# An antibody Fv against Serratia YmgB/AriR

Target, the biofilm development protein YmgB/AriR or a domain of it: MVDYSLYGMPQDNAQIYRDKLMVIFGESVLHLISSQRTVNKDNIMKYLVREIERQPEDIQKYYRVALETVGVHAR

Starting Fv: VH: QITLKESGPTLVKPTQTLTLTCTVSGFSLTDYSVNWIRQPPGKALEWLGVIYPYDIKDYNAAFMSRLTITKDNSKNQVVLTMNNMDPVDTATYYCARIIPYGPGMAFEYWGQGTLVTVSS VL: DIQMTQSPSSLSASVGDRVTITCKASQDIENWLAWYQQKPGKAPKLLIYDATSRHTGVPDRFSGSGYGTDFTFTISSLQPEDIATYFCQQSFGGTVTFGQGTKLEIK

Computed backbone of the complex, before any changes:
Amino acid sequence: MVDYSLYGMPQDNAQIYRDKLMVIFGESVLHLISSQRTVNKDNIMKYLVREIERQPEDIQKYYRVALETVGVHAR
Amino acid sequence: QITLKESGPTLVKPTQTLTLTCTVSGFSLTDYSVNWIRQPPGKALEWLGVIYPYDIKDYNAAFMSRLTITKDNSKNQVVLTMNNMDPVDTATYYCARIIPYGPGMAFEYWGQGTLVTVSS
Amino acid sequence: DIQMTQSPSSLSASVGDRVTITCKASQDIENWLAWYQQKPGKAPKLLIYDATSRHTGVPDRFSGSGYGTDFTFTISSLQPEDIATYFCQQSFGGTVTFGQGTKLEIK
Repeated sequence: MVDYSLYGMPQDNAQIYRDKLMVIFGESVLHLISSQRTVNKDNIMKYLVREIERQPEDIQKYYRVALETVGVHAR
Repeated sequence: QITLKESGPTLVKPTQTLTLTCTVSGFSLTDYSVNWIRQPPGKALEWLGVIYPYDIKDYNAAFMSRLTITKDNSKNQVVLTMNNMDPVDTATYYCARIIPYGPGMAFEYWGQGTLVTVSS
Repeated sequence: DIQMTQSPSSLSASVGDRVTITCKASQDIENWLAWYQQKPGKAPKLLIYDATSRHTGVPDRFSGSGYGTDFTFTISSLQPEDIATYFCQQSFGGTVTFGQGTKLEIK
């Protein structure tokens, strides 16, 4: 289970944060497939950093958590 | 007020390395990406690449073997380096920033551009 | 690599005419398309983003339509100041490709 307190989020809302991250990662994979790009760490990170710039300020925090999760923890 | 301005040499000899600097104002490079785009005289615009926050980069495959984009967030500078210049690389070079919060990579802010001529 | 094919390459029209320019993408790009105006010696100016959304300050006579592969840019009533080159741009998948442009002249 991801420790959301490391990203400044209350742990007691873990299911809400997990659900948002699952949607974000799902969107990243579907977008990469649709755009005929390889599904790998680098391309997921490129997708996420582009989405941070596109998303409203109150949604950007979830994309930042997704980006750090992949950047720090994925191989 | 958001501005971008390209600077660097206007004449480069074939095989030499081009270095261009984009100086930005009115926004932080820790928050926004900057793109490099060029336009050969009388021809279509060509996207060269982008540097994102967290130093994440992406390049046009046609140029990636000889293209490097770097930045210094504290100096508000983005640097384009292109090796092995050829006369076909003669173009006006722009740096640009996208509209935040919605449109994909639609470029709202452009520098004035700098013409780089590659000639013997 | 996604190619953008724009037509016509040039166009001559009278003030007040309806002008239509098209772009065709080599694959489905959804609505990730923008239209620009460029006057000689100047940087491009963004007119339309997300295929149909007019950028702030752009006159109502400029509009865009389309989704997927076929896109249309329209000037409903051509004005003298609209002399320029117009081009489309896609950004699907994080890569960027521009159409070759349409030079618009006034008769």

The site was mostly helical, with hydrophobic Val49 and Leu67, acidic Glu53, basic Arg37, Lys46, Arg50 and Arg54, and a polar patch of His31, Ser34 and Ser35. Target residues appear unprefixed; H: and L: mark the binder's heavy and light chains, each numbered sequentially. Every structure and binding effect here was computed, not measured. Each mutant was built on, and compared with, the best design so far, the incumbent.

## The heavy loops at Glu53

H:p.Ser33Lys + H:p.Tyr101Arg made predicted binding far weaker. Both original residues had hydrogen-bonded to Glu53, H:Tyr101 through its backbone. The mutant could not be placed reliably, so neither change could be singled out.

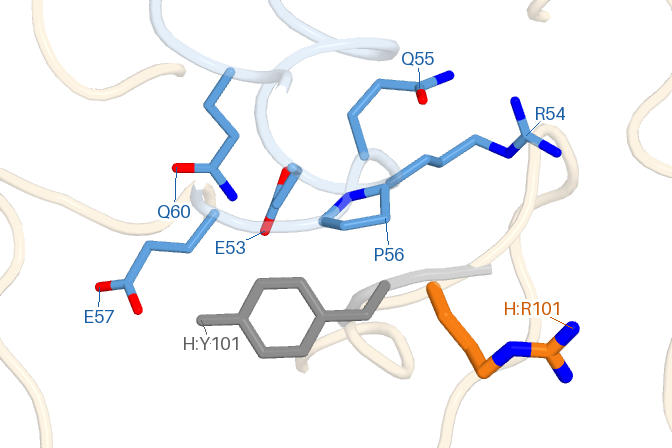
H:p.Tyr101Arg laid onto the earlier pose near Glu53 to Glu57, with the old side chain gray, the new one orange and target residues blue. Only one of the repeated predictions is pictured each time, with dashes for its possible hydrogen bonds; only those that persist from model to model count as bonds in the text.

With H:p.Tyr32Arg, predicted affinity was higher, and the mutant became the incumbent. Arginine lay against Glu53 as the CDR-H1 tyrosine had, although H:Tyr101 lost its backbone bond there. Complementary charge may have helped, but no salt bridge appeared.

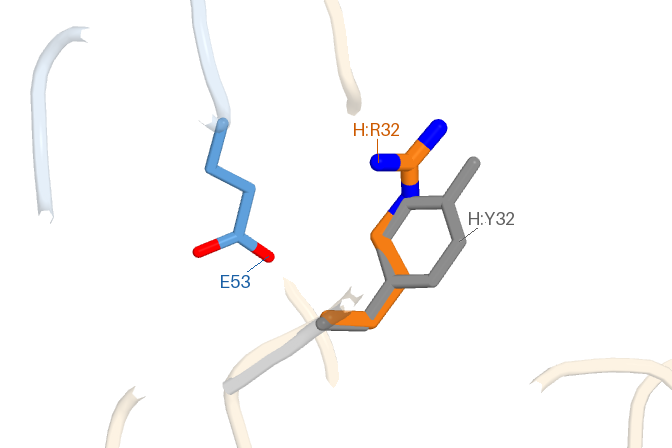
H:p.Tyr32Arg beside Glu53.

## The polar patch and the charged residues

The modelled interaction got weaker with L:p.Phe92Asn. The CDR-L3 ring had covered His31, Ser34 and Ser35, whereas asparagine found no lasting contact. L:Trp32 also left Arg54, and L:Gly93 lost its bond to His31. Even a polar patch can apparently favor a broad ring.

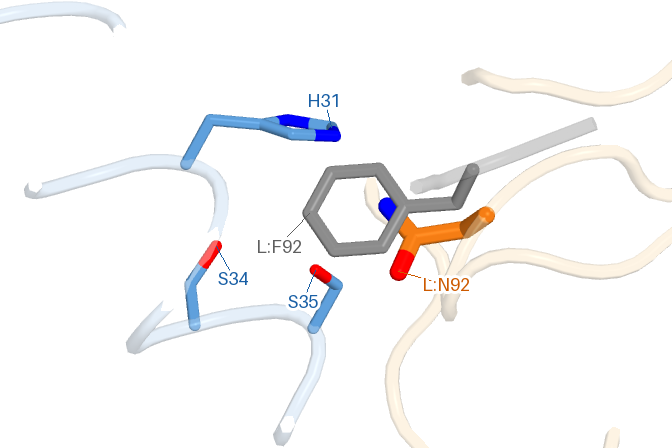
L:p.Phe92Asn with His31, Ser34 and Ser35.

H:p.Arg32His + H:p.Gly102Ala was inferior by the score. Histidine, shorter and mostly neutral, only grazed Glu53, while alanine in CDR-H3 gave up glycine's backbone hydrogen bonds to Arg54. Either loss could have mattered.

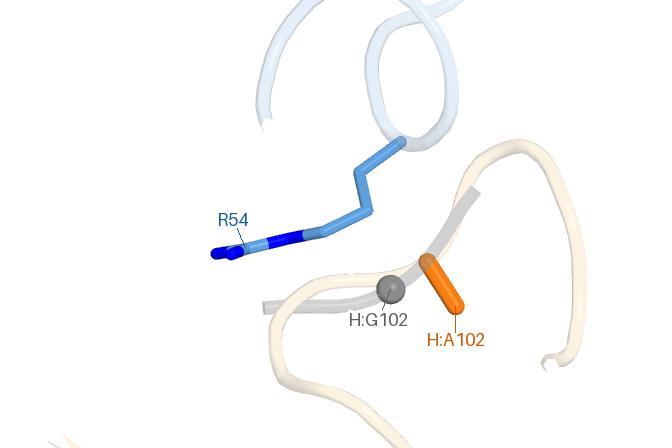
H:p.Gly102Ala next to Arg54.

Predicted affinity was far lower for H:p.Asp58Phe + H:p.Tyr101Glu. In the incumbent, H:Asp58 of CDR-H2 formed salt bridges with Arg37 and Lys46, while H:Tyr101 bonded to the Arg54 backbone and rested on Gln55 and Pro56. Phenylalanine cannot form salt bridges, but without a dependable model of the mutant complex, the cause stayed uncertain.

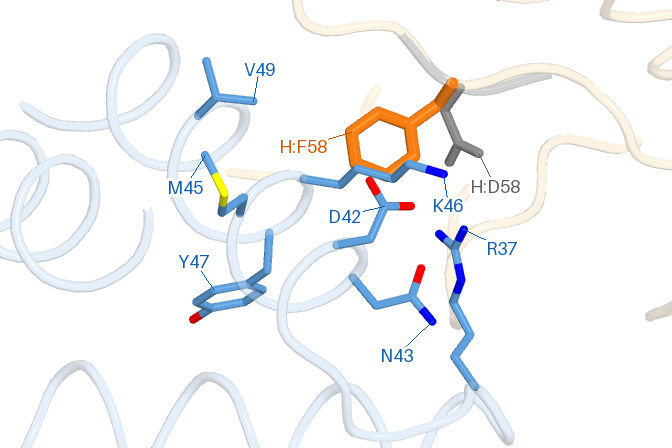
H:p.Asp58Phe superimposed on the earlier pose near Arg37 and Lys46.

H:p.Met105Ala + L:p.Trp32Phe left predicted binding about the same. Alanine lost methionine's packing against Arg50, and the smaller CDR-L1 ring only brushed His31, where tryptophan had met both His31 and Arg54. Bonds to the backbones of Arg54 and Ser34 also disappeared. The contacts did not explain this tolerance, and the incumbent stayed.

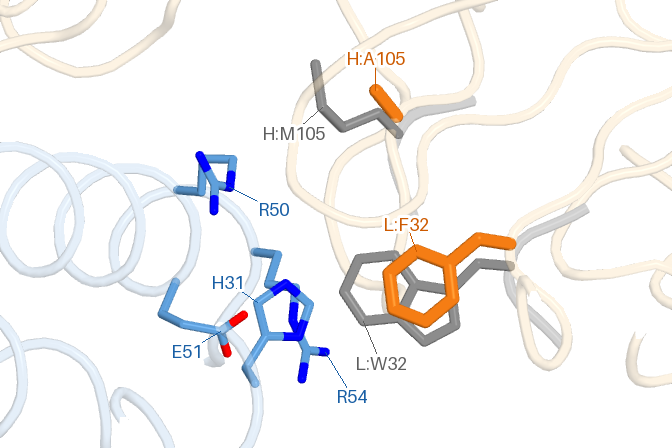
L:p.Trp32Phe + H:p.Met105Ala among His31, Arg50, Glu51 and Arg54.

L:p.Phe92Thr lowered predicted affinity. Like asparagine, threonine failed to replace the ring's contacts with the polar patch, and hydrogen bonds elsewhere to His31, Ser34 and Arg54 were lost. Small polar side chains seemed unable to fill this position.

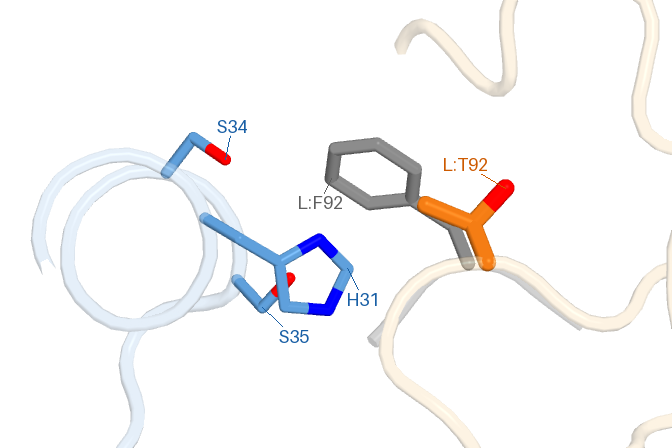
L:p.Phe92Thr facing His31, Ser34 and Ser35.

For H:p.Arg32Asn + L:p.Gly93Glu, the modelled interaction was weaker. Glutamate hydrogen-bonded to Ser35, and the heavy chain gained contacts with Arg64 and Glu68. However, asparagine scarcely reached Glu53, H:Asp58 lost its salt bridge to Arg37, and H:Tyr101 lost contacts with Arg54 and Gln55. The losses presumably outweighed the gains.

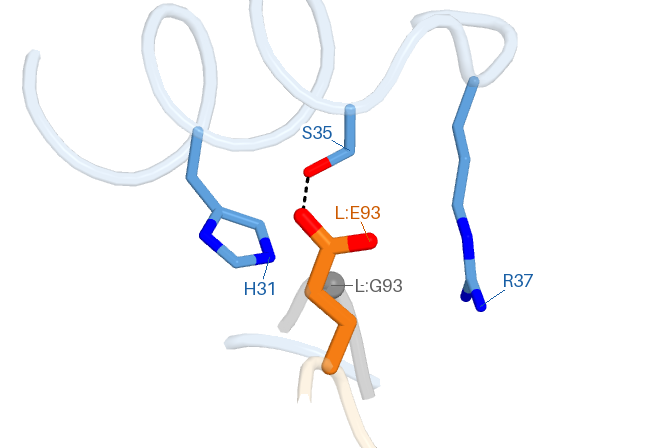
L:p.Gly93Glu alongside His31, Ser35 and Arg37.

## CDR-H3, CDR-L3 and the target's arginines

H:p.Tyr52Val + H:p.Pro103Trp was far inferior by the score. H:Tyr52 had lain across Val49 and Arg50, and the H:Pro103 backbone had bonded to Arg54. Valine may have left a gap, or tryptophan may have crowded the loop; no trustworthy pose emerged to settle it.

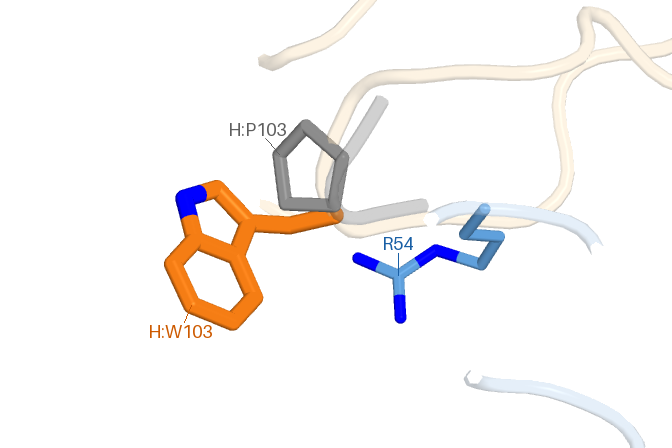
H:p.Pro103Trp overlaid on the earlier pose beside Arg54.

H:p.Pro103Tyr + L:p.Gly93Ser strengthened predicted binding, and both changes were carried forward. Tyrosine packed against Arg54 in place of proline's backbone bond, a plausible pairing because aromatic rings interact well with arginine's flat, charged end. Serine kept the backbone bond to Arg37, while the bond to His31 passed to L:Phe92. H:Tyr101 lost contacts along Arg54 to Pro56. Neither change was tested alone.

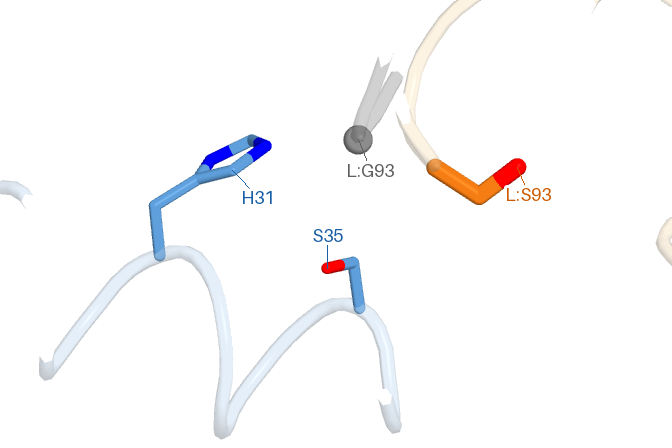
L:p.Gly93Ser near His31 and Ser35.

H:p.Gly102Ala + L:p.Ser93Asn was superior by the score and became the incumbent. Asparagine preserved the backbone bond to Arg37, while the backbone at H:102 switched from Arg54 to Arg50. The H:Pro100 and H:Gly104 backbones also bonded to Arg50, and H:Ile98 packed against it as H:Met105 and L:Trp32 withdrew.

This regrouping around Arg50 may explain the gain, though it cannot be credited to one change. The same alanine had appeared in an inferior mutant, so its partner change or its surroundings probably mattered.

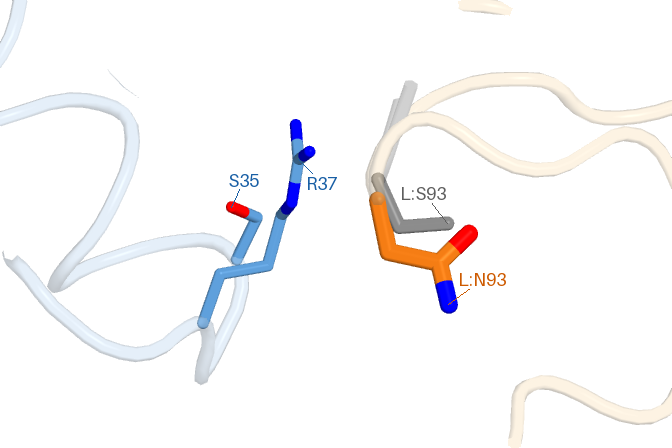
L:p.Ser93Asn with Ser35 and Arg37.

## CDR-H2 around Lys46

Predicted binding was weaker with H:p.Ile56Tyr. Tyrosine retained isoleucine's contacts with Val49 and Leu67 but exchanged Lys46 for Met45. A compact aliphatic side chain seemed to fit this hydrophobic surface better than a long ring with a polar tip.

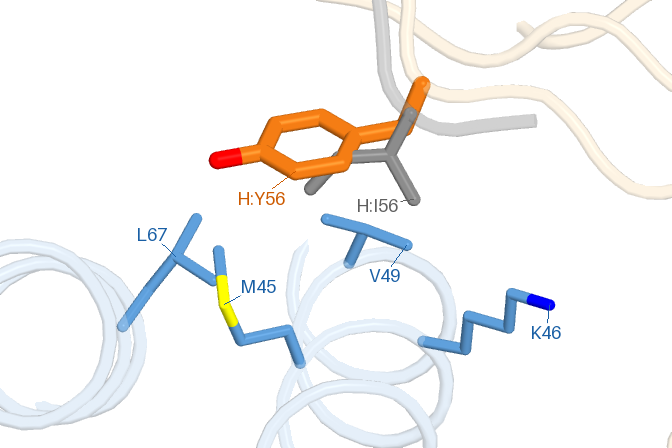
H:p.Ile56Tyr amid Met45, Lys46, Val49 and Leu67.

H:p.Asp58Ser + L:p.Gly94Trp gave lower predicted affinity. Serine still touched Lys46 but lost the salt bridge, and H:Arg32 came away from Glu53. Tryptophan reached His31, Leu32, Tyr47 and Arg50, where glycine had only skimmed Arg37. Added packing may not have repaid the lost charge pair, or the bulk may itself have been costly.

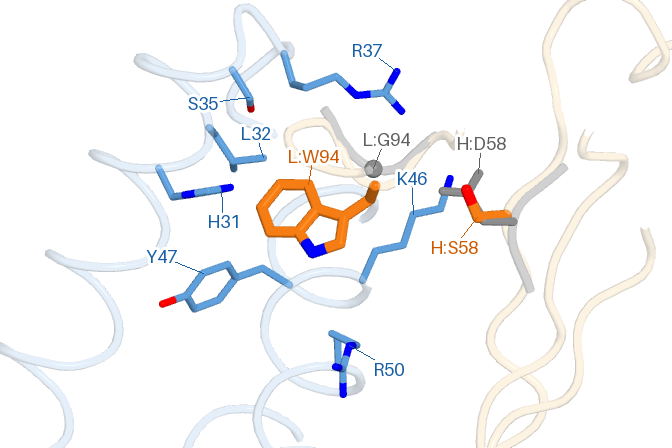
L:p.Gly94Trp + H:p.Asp58Ser with His31, Leu32, Arg37, Lys46, Tyr47 and Arg50.

## The tip of CDR-H3

The modelled interaction was essentially unchanged by H:p.Tyr101Ser + H:p.Tyr103Glu, which was not kept. Serine, like the tyrosine before it, hardly met Arg54. Glutamate replaced ring packing on Arg54 with a salt bridge, suggesting that either chemistry could serve at H:103.

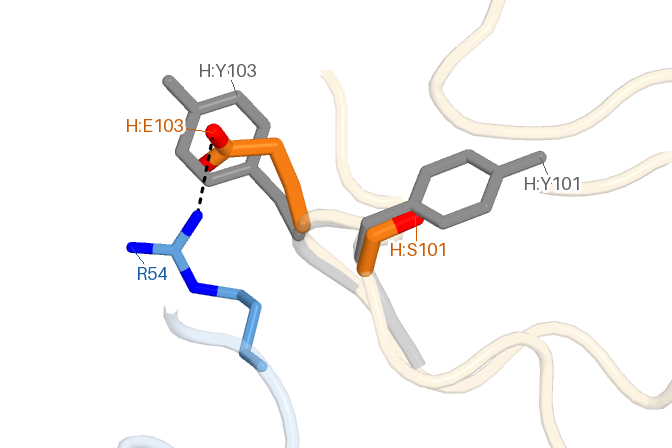
H:p.Tyr101Ser + H:p.Tyr103Glu around Arg54.

H:p.Tyr101Arg alone was about level with the incumbent by the score and was not adopted. Old and new side chains made only glancing contact with Arg54. This cast suspicion on H:p.Ser33Lys in the first mutant, although the loop's sequence and contacts had since changed.

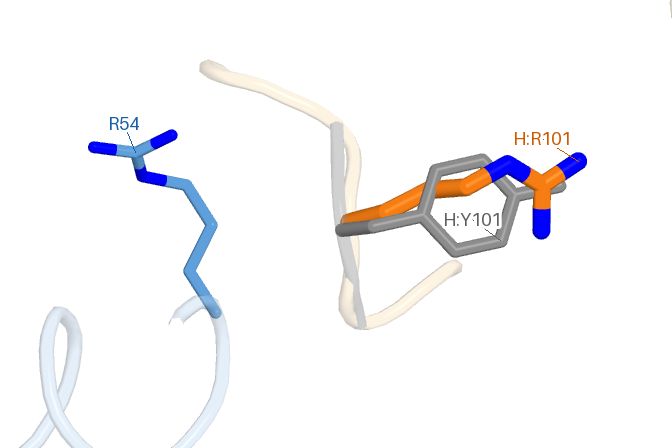
H:p.Tyr101Arg beside Arg54.

With H:p.Ala102Tyr + H:p.Gly104Gln, the modelled interaction got far weaker. Tyrosine kept the backbone bond to Arg50, but glutamine lost the one glycine had made. H:Ile98 parted from Arg50 and Glu53, and H:Arg32 from Glu53, while new bonds formed to Arg64 and Glu68. The combined bulk probably displaced the heavy loops.

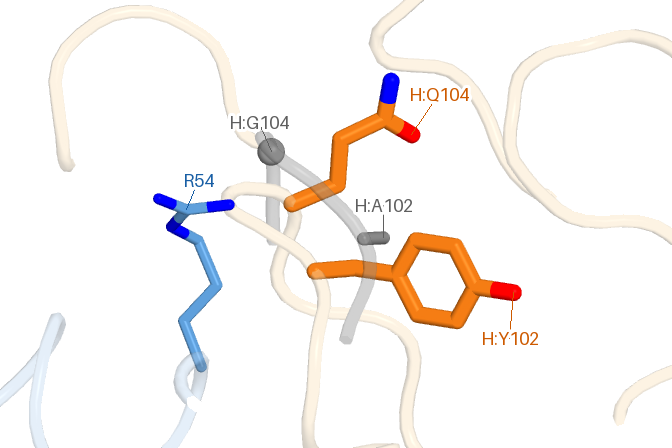
H:p.Ala102Tyr + H:p.Gly104Gln near Arg54.

## The whole interface

The best design carried H:p.Tyr32Arg + H:p.Gly102Ala + H:p.Pro103Tyr + L:p.Gly93Asn. Its interface was modelled with confidence, and its predicted affinity was far higher than the starting Fv's.

Final sequence: VH: QITLKESGPTLVKPTQTLTLTCTVSGFSLTDRSVNWIRQPPGKALEWLGVIYPYDIKDYNAAFMSRLTITKDNSKNQVVLTMNNMDPVDTATYYCARIIPYAYGMAFEYWGQGTLVTVSS VL: DIQMTQSPSSLSASVGDRVTITCKASQDIENWLAWYQQKPGKAPKLLIYDATSRHTGVPDRFSGSGYGTDFTFTISSLQPEDIATYFCQQSFNGTVTFGQGTKLEIK

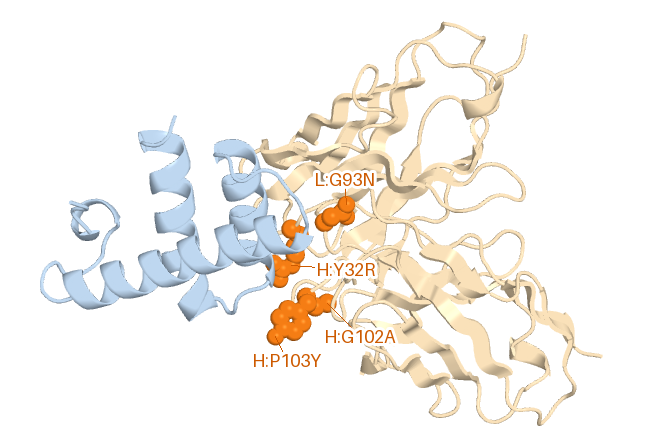
The final complex, with the target pale blue, the binder pale orange and side chains that differ from the start as orange spheres.

The predictions favored a binder that met Glu53 with arginine at H:32 and kept the hydrogen-bonding serine at H:33. In CDR-H2, the best design retained H:Tyr52, H:Tyr54 and compact H:Ile56 over Val49 and Leu67, with acidic H:Asp58 opposite Lys46. CDR-H3 offered its backbone to Arg50, with small residues at H:102 and H:104, and met Arg54 with tyrosine, or perhaps glutamate, at H:103. In that setting, H:101 tolerated varied side chains. The light chain supplied an aromatic ring at L:92 for the polar patch and a backbone bond from L:93 to Arg37.

The predictions disfavored small polar residues at L:92 and tyrosine at H:56. Less certainly, since these changes came in pairs, they argued against shortening H:Arg32, replacing H:Ser33 or H:Tyr52, removing the charge at H:58, or adding bulk at both H:102 and H:104.